# Designing a minibinder against a fungal N-terminal domain-containing protein

The target is a fungal N-terminal domain-containing protein from Physalacriaceae.

Target sequence: MAEALGIVSSIITLIETSHTIVEYLKDVKEAPKERNKLSKELSTLEIHLGAMNQLTQIEDADDPWLATVQRLSGPFAQLDVLLKGLKKKLKPASDGIGKTKQRLLWKFSKESVEDALKKIERIKSLVIVAFQHDHV

Starting binder sequence: SKEARKKALIKKLKAAEKKYNEVAKAAKKGELTKKDTKDKLIDVLFTITRLFSEFRKLTLDDDDEEVDAVFDEFKSLYKSIQNFLGALAQ

In silico complex, binder last:
């Protein structure tokens, strides 16, 4: 019971952080191909986490599924750190009255975006495999 | 071909949207129990999750407005389903 609530809370946080990053990306002008790729990968992650969350919260969720989701707690913690770091880098600057128009200052290079994608892709793949393996 | 496969996936997305609308309408009319509504919506959610993954894989190198519109449509349907499921939980 308590373990399932902890994992559900973790999944919900990951969904919310992913969503926020996608919203921040809408305002990014630099490297539009890489921006779009990151946005689509995060959306894929969010949708799978959303489906996983629904399975975990059903009244009849079985012990093998709960054990599978619990084994993802380490990967989920790694993903949480990664996504919160990315969110912080993409957060728009704001300073109240007299705010100047500012470009988001991410080191947008193809290399920087691909590095973030590689880290996200590894964990995304673990989530997808867990979901498909149990519910093919 | 790639274009034929993309069109087939879009057709399946449209079918999933229709199924969602039918379930939502029936539930709002009181024609489905809370449990039946939840079960049917979760089935649609799983269907679009798999379709989204297939479409993403197929369009990995595509960068056009049509592909973007389809992704937005998947996300909109996903959000509608999750909102309905959230309302049922209350």
């Amino acid at each position: 019971m308590a373990e399932a609530l902890g994992i559900v809370s973790s999944i919900i946080t990951l969904i919310e952080t992913s969503h926020t990053i996608v919203e921040y990306l809408k305002d990014v002008k630099e490297a539009p191909k890489e921006r779009n790729k990151l946005s689509k990968e995060l959306s894929t992650l969010e949708i799978h986490l959303g489906a996983m969350n629904q399975l975990t919260q059903i009244e009849d969720a079985d012990d093998p599924w709960l054990a599978t989701v619990q084994r993802l707690s380490g990967p989920f913690a790694q993903l949480d750190v990664l996504l919160k770091g990315l969110k912080k880098k993409l957060k728009p600057a704001s300073d109240g009255i007299g705010k100047t128009k500012q470009r988001l200052l991410w080191k947008f290079s193809k290399e920087s975006v691909e590095d973030a994608l590689k880290k996200i892709e590894r964990i995304k793949s673990l989530v997808i495999v867990a979901f498909q393996h149990d519910h093919v | 071909s790639k274009e034929a496969r993309k069109k087939a996936l879009i057709k399946k997305l449209k079918a999933a949207e229709k199924k969602y609308n039918e379930v939502a309408k029936a539930a709002k009319k009181g024609e489905l129990t809370k449990k039946d509504t939840k079960d049917k919506l979760i089935d649609v959610l799983f269907t679009i999750t798999r379709l989204f993954s297939e479409f993403r894989k197929l369009t990995l190198d595509d960068d056009d407005e049509e592909v973007d519109a389809v992704f937005d449509e998947f996300k909109s349907l996903y959000k509608s389903i999750q909102n309905f499921l959230g309302a049922l939980a209350q």

All structures and binding effects here are computed, not measured, and may be mistaken.

## Variant 1

Q: What happens when the binder takes Lys38 to Tyr and Tyr78 to Phe?

A: The pair is predicted to be strongly deleterious, and the parent sequence stays. Binder Lys38 only grazes target Ile58, while binder Tyr78 rests on target Glu46, Ile47 and Gly50 and hydrogen-bonds to the Glu46 backbone. Phe cannot make that bond, but with no reliable complex modelled, either change could be responsible.

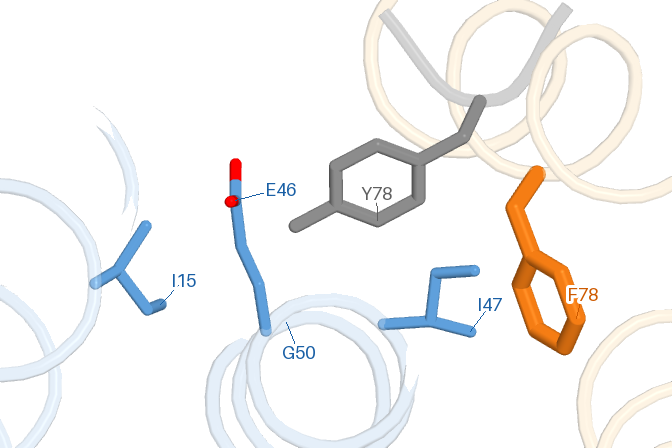
Tyr78 to Phe near target Glu46, Ile47 and Gly50, with the old side chain gray, the new one orange and target residues blue. Only one of the repeated predictions is pictured each time, with dashes for its possible hydrogen bonds; only those that persist from model to model count as bonds in the text.

## Variant 2

Q: How do Ala26 to Lys, Phe46 to Glu, Arg56 to Asp and Tyr78 to Leu fare together?

A: The calculation heavily disfavors them. The binder shifts, and its position 46, previously against target Ala51, Leu55 and Phe131, now only brushes Leu55; a carboxylate probably suits that nonpolar patch poorly. Binder residue 56 trades a salt bridge with target Glu41 for one with Lys124. Binder Leu78 keeps only target Ile47, and position 26 stays clear of the interface.

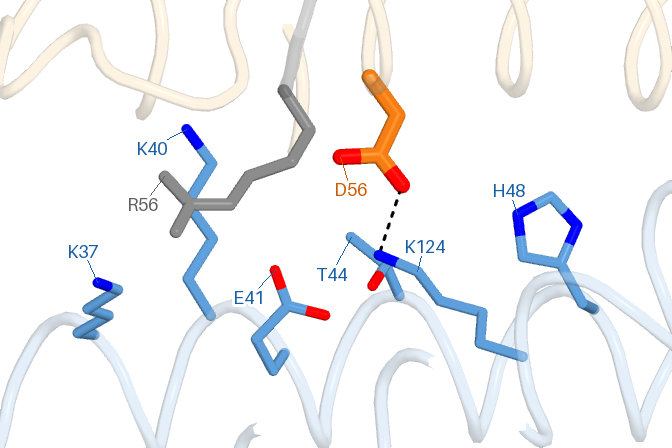
Arg56 to Asp, with target Lys40, Glu41, Thr44 and Lys124.

## Variant 3

Q: What follows from Lys38 to Phe, Leu45 to Phe, Phe46 to Pro and Arg56 to Met, all in the binder's second helix?

A: The predicted effect is severely deleterious, with no dependable docking. In the parent sequence, Leu45 sits against target Ala51 and Gln54, where a ring may be too bulky. Proline may also distort the helix, and Met cannot replace Arg56's salt bridge to target Glu41.

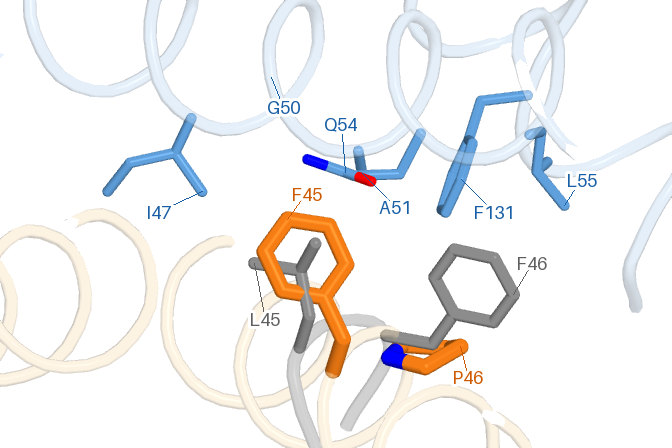
Phe46 to Pro and Leu45 to Phe, laid onto the earlier pose near target Ala51, Gln54, Leu55 and Phe131.

## Variant 4

Q: In the binder's third helix, what do Lys79 to Asn and Gln82 to Met do?

A: They are predicted to be beneficial, and this variant becomes the parent sequence. Binder Met82 gives up glutamine's hydrogen bonds to target Gln54 and the Gly50 backbone, while Asn79 lightly touches target His19 and Glu46. The gain may arise elsewhere: binder Lys75 now pairs with target Glu46, and binder Arg50 hydrogen-bonds to the backbone of target His135.

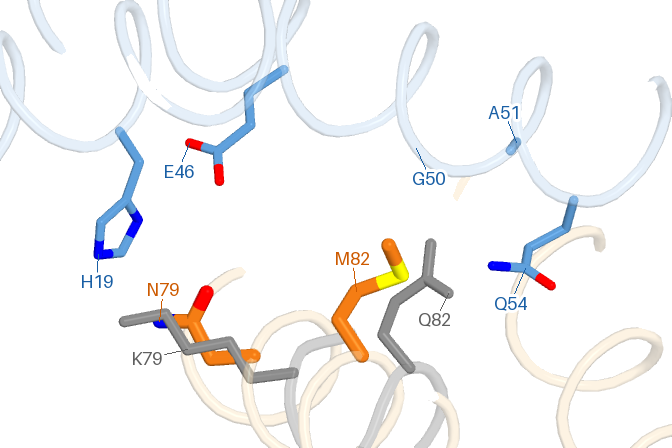
Gln82 to Met and Lys79 to Asn, with target His19, Glu46, Gly50 and Gln54.

## Variant 5

Q: What is the effect of Tyr78 to His with Leu85 to Val?

A: The calculation disfavors this by a wide margin. Binder His78 keeps target Ile47 but loses tyrosine's packing and hydrogen bond with Glu46. Binder Val85 still meets target Gln54, though valine is shorter than leucine and less suited to helices, so both changes may contribute.

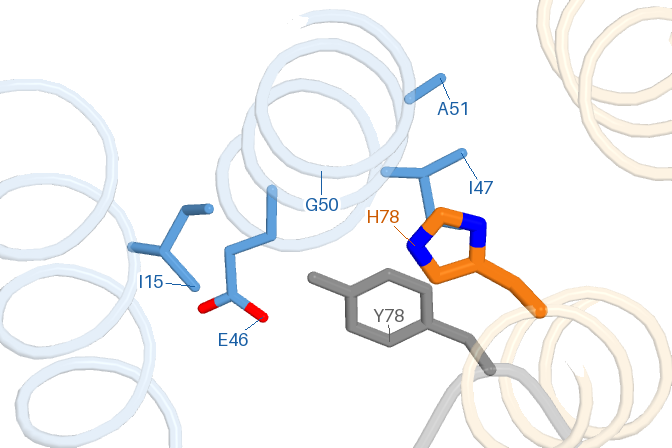
Tyr78 to His beside target Glu46 and Ile47.

## Variant 6

Q: How does the binder respond to Ile42 to Thr, Arg56 to Gln, Lys57 to Asn and Tyr78 to Arg?

A: The set is predicted to be highly deleterious, and no trustworthy complex emerges. Binder Lys57 has no lasting contact to lose. The other changes put polar groups where binder Ile42 meets target Gln54 and binder Tyr78 meets target Ile47, and remove the charge that pairs with target Glu41.

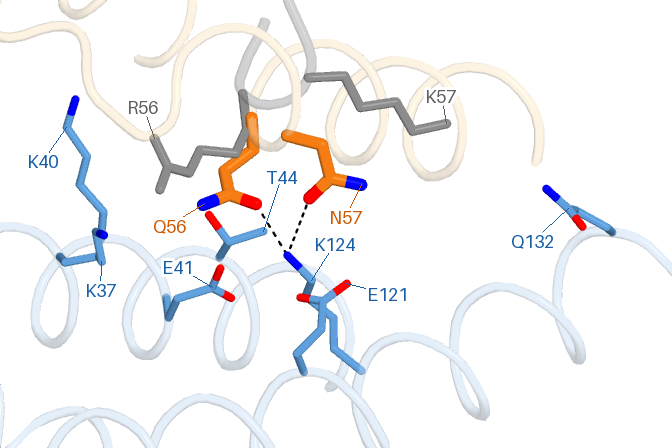
Arg56 to Gln and Lys57 to Asn, with target Lys40, Glu41 and Glu121.

## Variant 7

Q: What comes of Leu45 to Tyr and Phe52 to Tyr?

A: Both together are strongly disfavored, leaving the binder's placement uncertain. In the parent sequence, Leu45 contacts target Ala51 and Gln54, and Phe52 lies on target Ser43, Thr44 and Ile47. Each change adds bulk and a hydroxyl, which a close fit between helices may not accommodate.

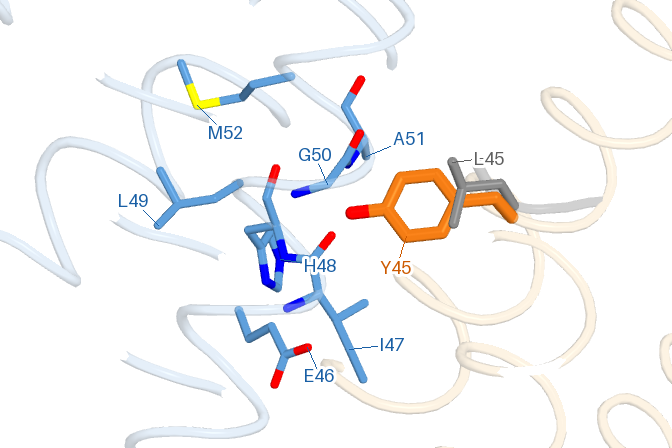
Leu45 to Tyr, laid onto the earlier pose near target Ile47, His48 and Ala51.

## Variant 8

Q: How do Arg50 to Met and Asp68 to Ala score in the calculation?

A: They are predicted to be very deleterious, with no convincing bound arrangement. The new side chains can form neither binder Arg50's hydrogen bond to the target His135 backbone nor binder Asp68's salt bridge to target Lys40. Losing both together may be the cost.

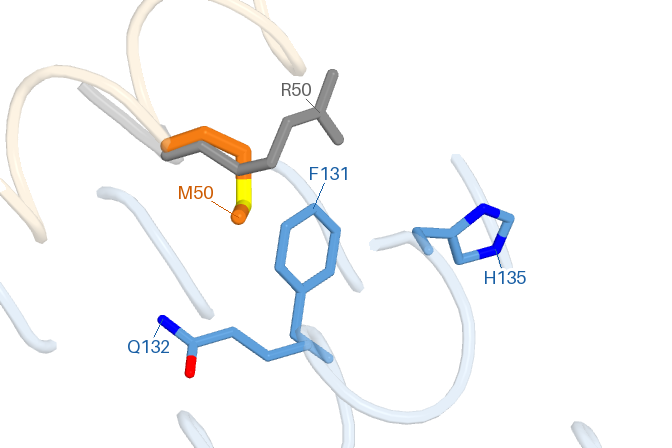
Arg50 to Met, laid onto the earlier pose near target Phe131, Gln132 and His135.

## Variant 9

Q: What about Phe46 to Met with Lys57 to Asn?

A: This is predicted to be about neutral, so the parent sequence is kept. Binder Met46 loses target Ala51 but holds Leu55 and Phe131, suggesting that a flexible nonpolar chain can stand in for the ring. Binder position 57 makes no steady contact either way.

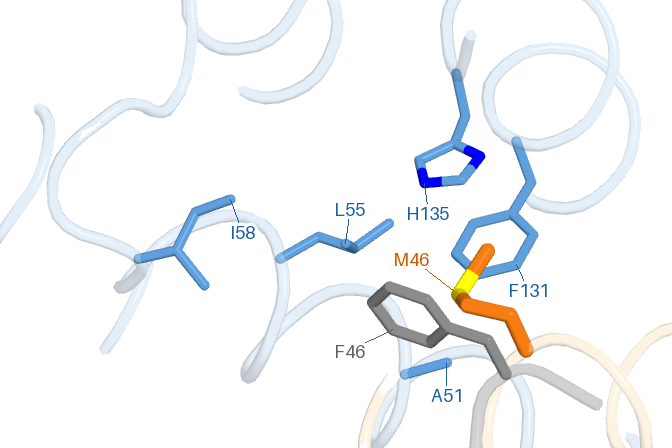
Phe46 to Met among target Ala51, Leu55 and Phe131.

## Variant 10

Q: Where do Phe52 to Pro and Tyr78 to Phe leave the design?

A: The calculation sharply disfavors it and finds no reliable docking. Proline removes the binder ring lying on target Ser43, Thr44 and Ile47, and probably disrupts the second helix. Binder Phe78 also lacks the hydroxyl needed to bond to the target Glu46 backbone.

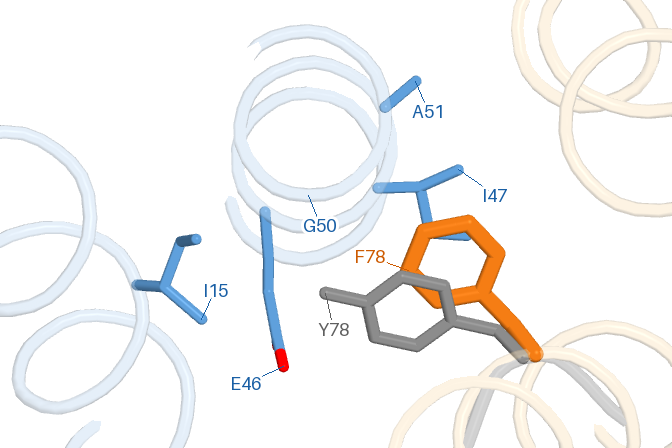
Tyr78 to Phe, laid onto the earlier pose near target Glu46 and Ile47.

## Variant 11

Q: What results from Phe52 to Leu and Asp68 to Asn?

A: A strongly deleterious effect is predicted, and the complex is no longer well defined. Binder Leu52 offers a different shape to target Thr44 and Ile47, while Asn68 lacks the charge that pairs with target Lys40. Both are mild substitutions, and their effects cannot be separated.

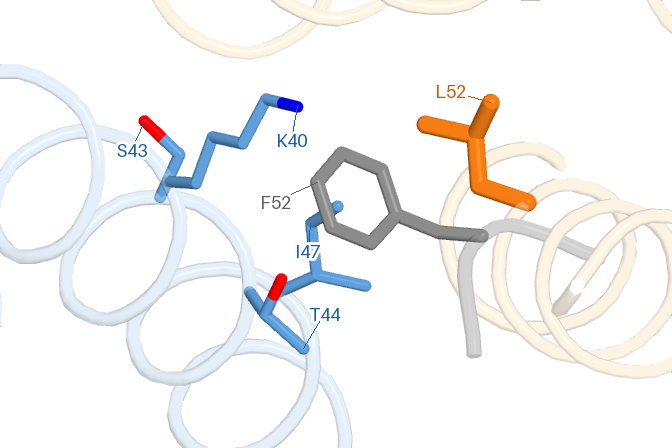
Phe52 to Leu, with target Ser43, Thr44 and Ile47.

## Variant 12

Q: How are Phe71 to Trp and Asn79 to Gly received?

A: They are heavily disfavored, with no credible pose. Binder Phe71 lies against target Lys40, where tryptophan may be too large. Binder Asn79 only skims target His19 and Glu46, but glycine could loosen the third helix.

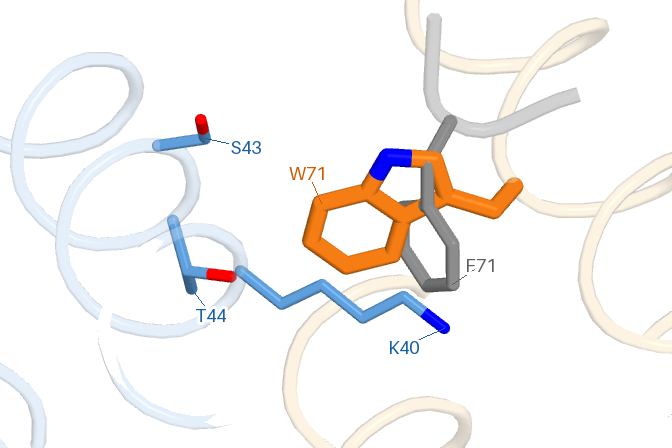
Phe71 to Trp near target Lys40, Ser43 and Thr44.

## Variant 13

Q: What happens with Phe52 to Ser and Arg56 to Lys?

A: The predicted effect is roughly neutral, and the parent sequence remains. Binder Ser52 keeps only slight contact with target Thr44 and Ile47. Binder Lys56 retains the salt bridge to target Glu41 and adds one to Glu121, though it nears the like-charged Lys124. These gains, with new contacts from binder Thr59 and Leu60, may offset the missing ring and the lost bridge between binder Asp68 and target Lys40.

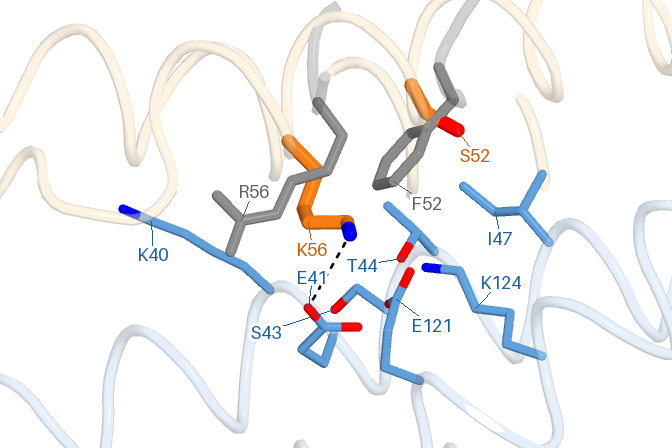
Arg56 to Lys and Phe52 to Ser, with target Glu41, Thr44, Ile47, Glu121 and Lys124.

## Variant 14

Q: What do Phe46 to Ile, Arg50 to Phe, Phe52 to His and Tyr78 to Phe do in combination?

A: The calculation favors them, making this the new parent sequence. The binder shifts: its Ile46 keeps target Phe131, and its Phe50 trades the bond to target His135 for light contact with Ile128 and Gln132. Binder His52 stays on target Thr44 and Ile47 and adds a hydrogen bond to His48. Binder Phe78 keeps target Ile47, so tyrosine's hydroxyl is dispensable here. The gain may come from the new fit, which brings binder Ile42 and Leu45 onto target Leu55.

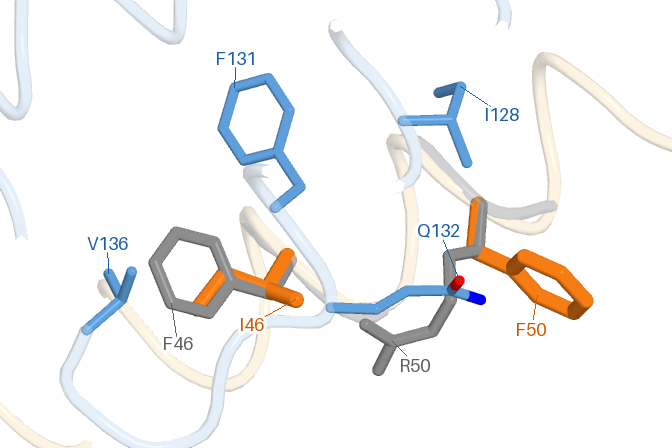
Phe46 to Ile and Arg50 to Phe near target Ile128, Phe131 and Gln132, with the old binder laid onto the new pose.

## Variant 15

Q: How do Asp39 to Ala and Ser53 to Asp compare with the parent sequence?

A: They are predicted to be markedly deleterious. Binder position 39 has no steady contact before or after. Binder residue 53 leaves target Ile128 for His48 and a salt bridge with Lys124. Burying a carboxylate may cost more than that bridge returns, and binder Leu60 also loses its backbone bond to target Lys40.

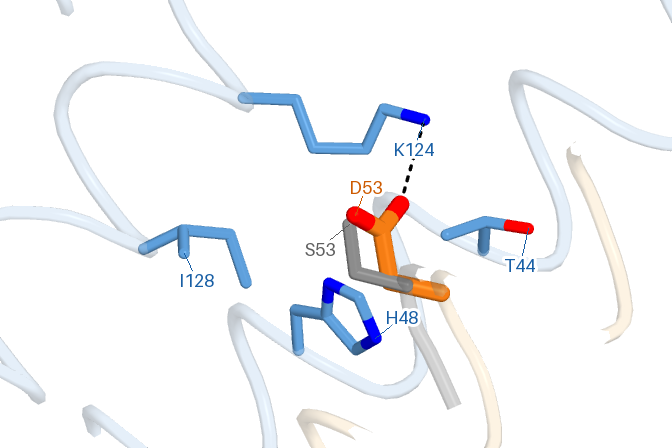
Ser53 to Asp, with target His48, Lys124 and Ile128.

## Variant 16

Q: What is the outcome of Ile46 to Phe with Leu60 to Asn?

A: The pair is strongly disfavored. Binder Phe46 adds target Leu55 to its contact with Phe131. In the binder's loop, however, Leu60 lies on target Lys37, Lys40 and Glu41 and bonds to Lys40 through its backbone, whereas Asn60 keeps only Lys37. The loop change is the likelier cause, though it is not tested alone.

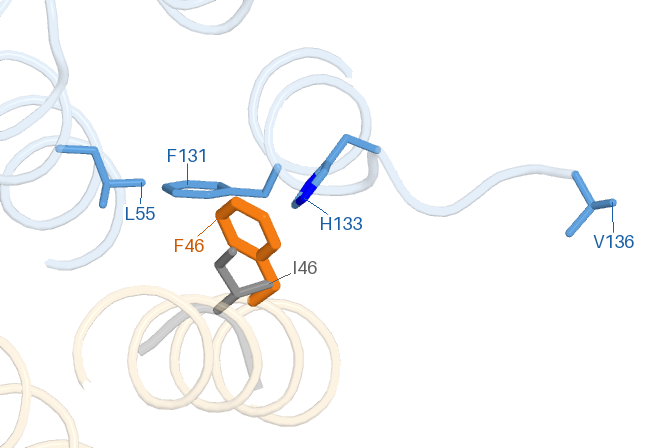
Ile46 to Phe beside target Leu55 and Phe131.

## Variant 17

Q: How does the design fare with Ile46 to Met and Met82 to His?

A: A beneficial effect is predicted, and both changes enter the parent sequence. The binder shifts, and its longer Met46 reaches target His135 as well as Phe131. Binder residue 82 moves from target Gln54 to Gly50 and Ala51, whose small size may leave room for a flat ring. Binder Lys34 gains target Ile58, and binder Lys35 forms a salt bridge with target Asp60.

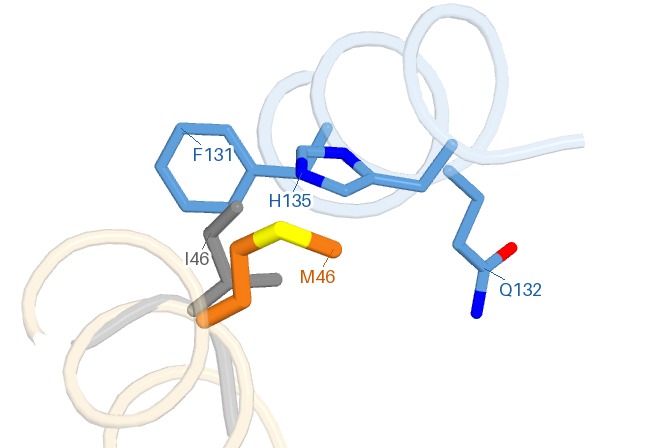
Ile46 to Met near target Phe131 and His135, with the old binder laid onto the new pose.

## Variant 18

Q: What follows from Arg56 to Lys and Ala89 to Trp?

A: The calculation disfavors this severely and cannot place the binder with confidence. Binder Arg56 pairs with target Glu41 and rests on Glu121; lysine keeps the charge and was tolerated in variant 13, in a different pose. Suspicion falls more on tryptophan, which may crowd the spot where binder Ala89 meets target Ile58.

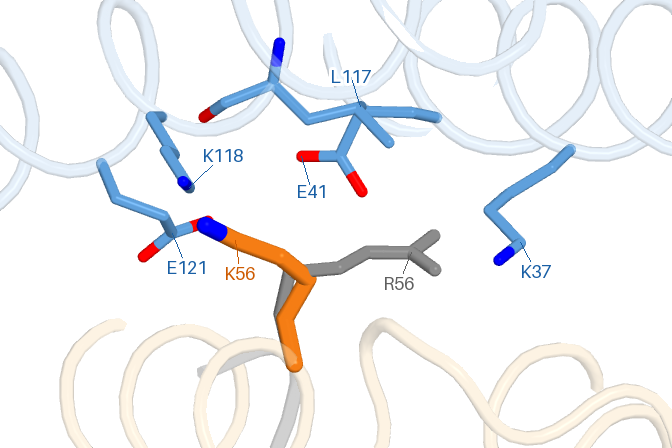
Arg56 to Lys, laid onto the earlier pose near target Glu41 and Glu121.

## Variant 19

Q: What do Lys34 to Trp and Phe50 to Asp bring?

A: They are predicted to be highly deleterious, with no reliable complex. Binder Lys34 lies against target Ile58, where a bulky ring may not fit. Binder Phe50 covers target Ile128, a nonpolar surface that probably suits aspartate poorly.

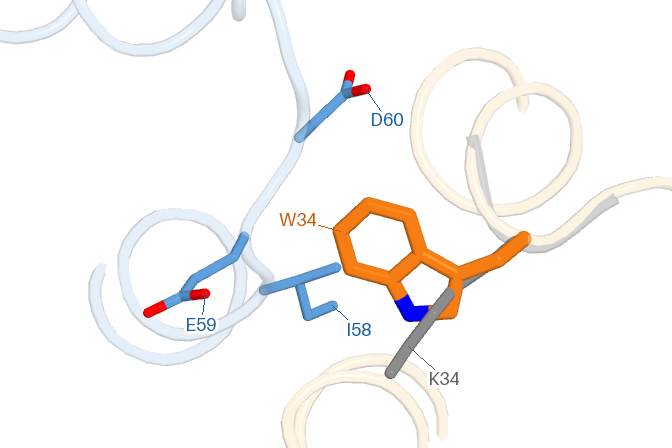
Lys34 to Trp, laid onto the earlier pose near target Ile58, Glu59 and Asp60.

## The resulting design

Variant 17 is the best overall, with a confidently modelled interface, and the calculation favors it far above the start. It carries Phe46 to Met, Arg50 to Phe, Phe52 to His, Tyr78 to Phe, Lys79 to Asn and Gln82 to His.

Final binder sequence: SKEARKKALIKKLKAAEKKYNEVAKAAKKGELTKKDTKDKLIDVLMTITFLHSEFRKLTLDDDDEEVDAVFDEFKSLFNSIHNFLGALAQ

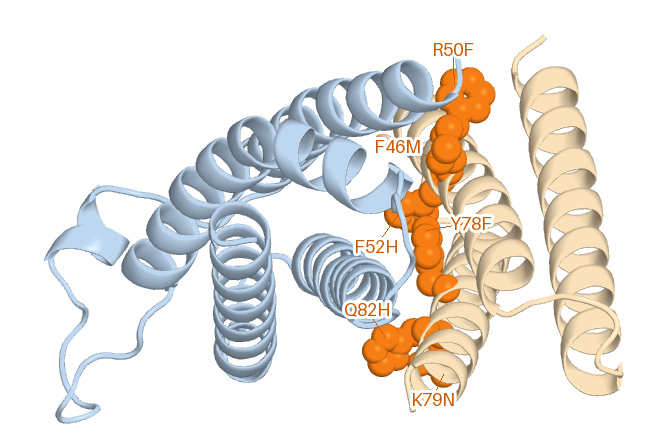
The final complex, with the target pale blue, the binder pale orange and side chains that differ from the start as orange spheres.

## What this target wants from a binder

Every variant combines changes, so preferences at single positions are inferences. The predictions favor a nonpolar core on the binder's second helix: Ile42 on target Leu55 and Trp65, Leu45 on His48 and Ala51, Met46 on Phe131 and His135, and Phe50 on Ile128. On the third helix, they favor binder Phe78 on target Thr44 and His48, His82 on Gly50 and Ala51, Leu85 on Leu55, and a small Ala89 beside Ile58. The binder's loop appears to need Leu60, which finally rests on target Glu114, Leu117 and Lys118.

Polar partners complete the predicted interface. Binder Thr49, His52 and Ser53 hydrogen-bond to target His48, Lys124 and Glu121, respectively. Positive binder residues 35, 38 and 56 pair with target Asp60, Asp63 and Glu41, while binder Asp68 and Asp72 meet target Lys40.

The predictions disfavor variants that put proline or glycine in the binding helices, acids at binder positions 46, 50, 53 or 56, or large rings at 34, 38, 45 or 89. The same goes for those that enlarge binder Phe71 or remove the charge from binder position 56 or 68.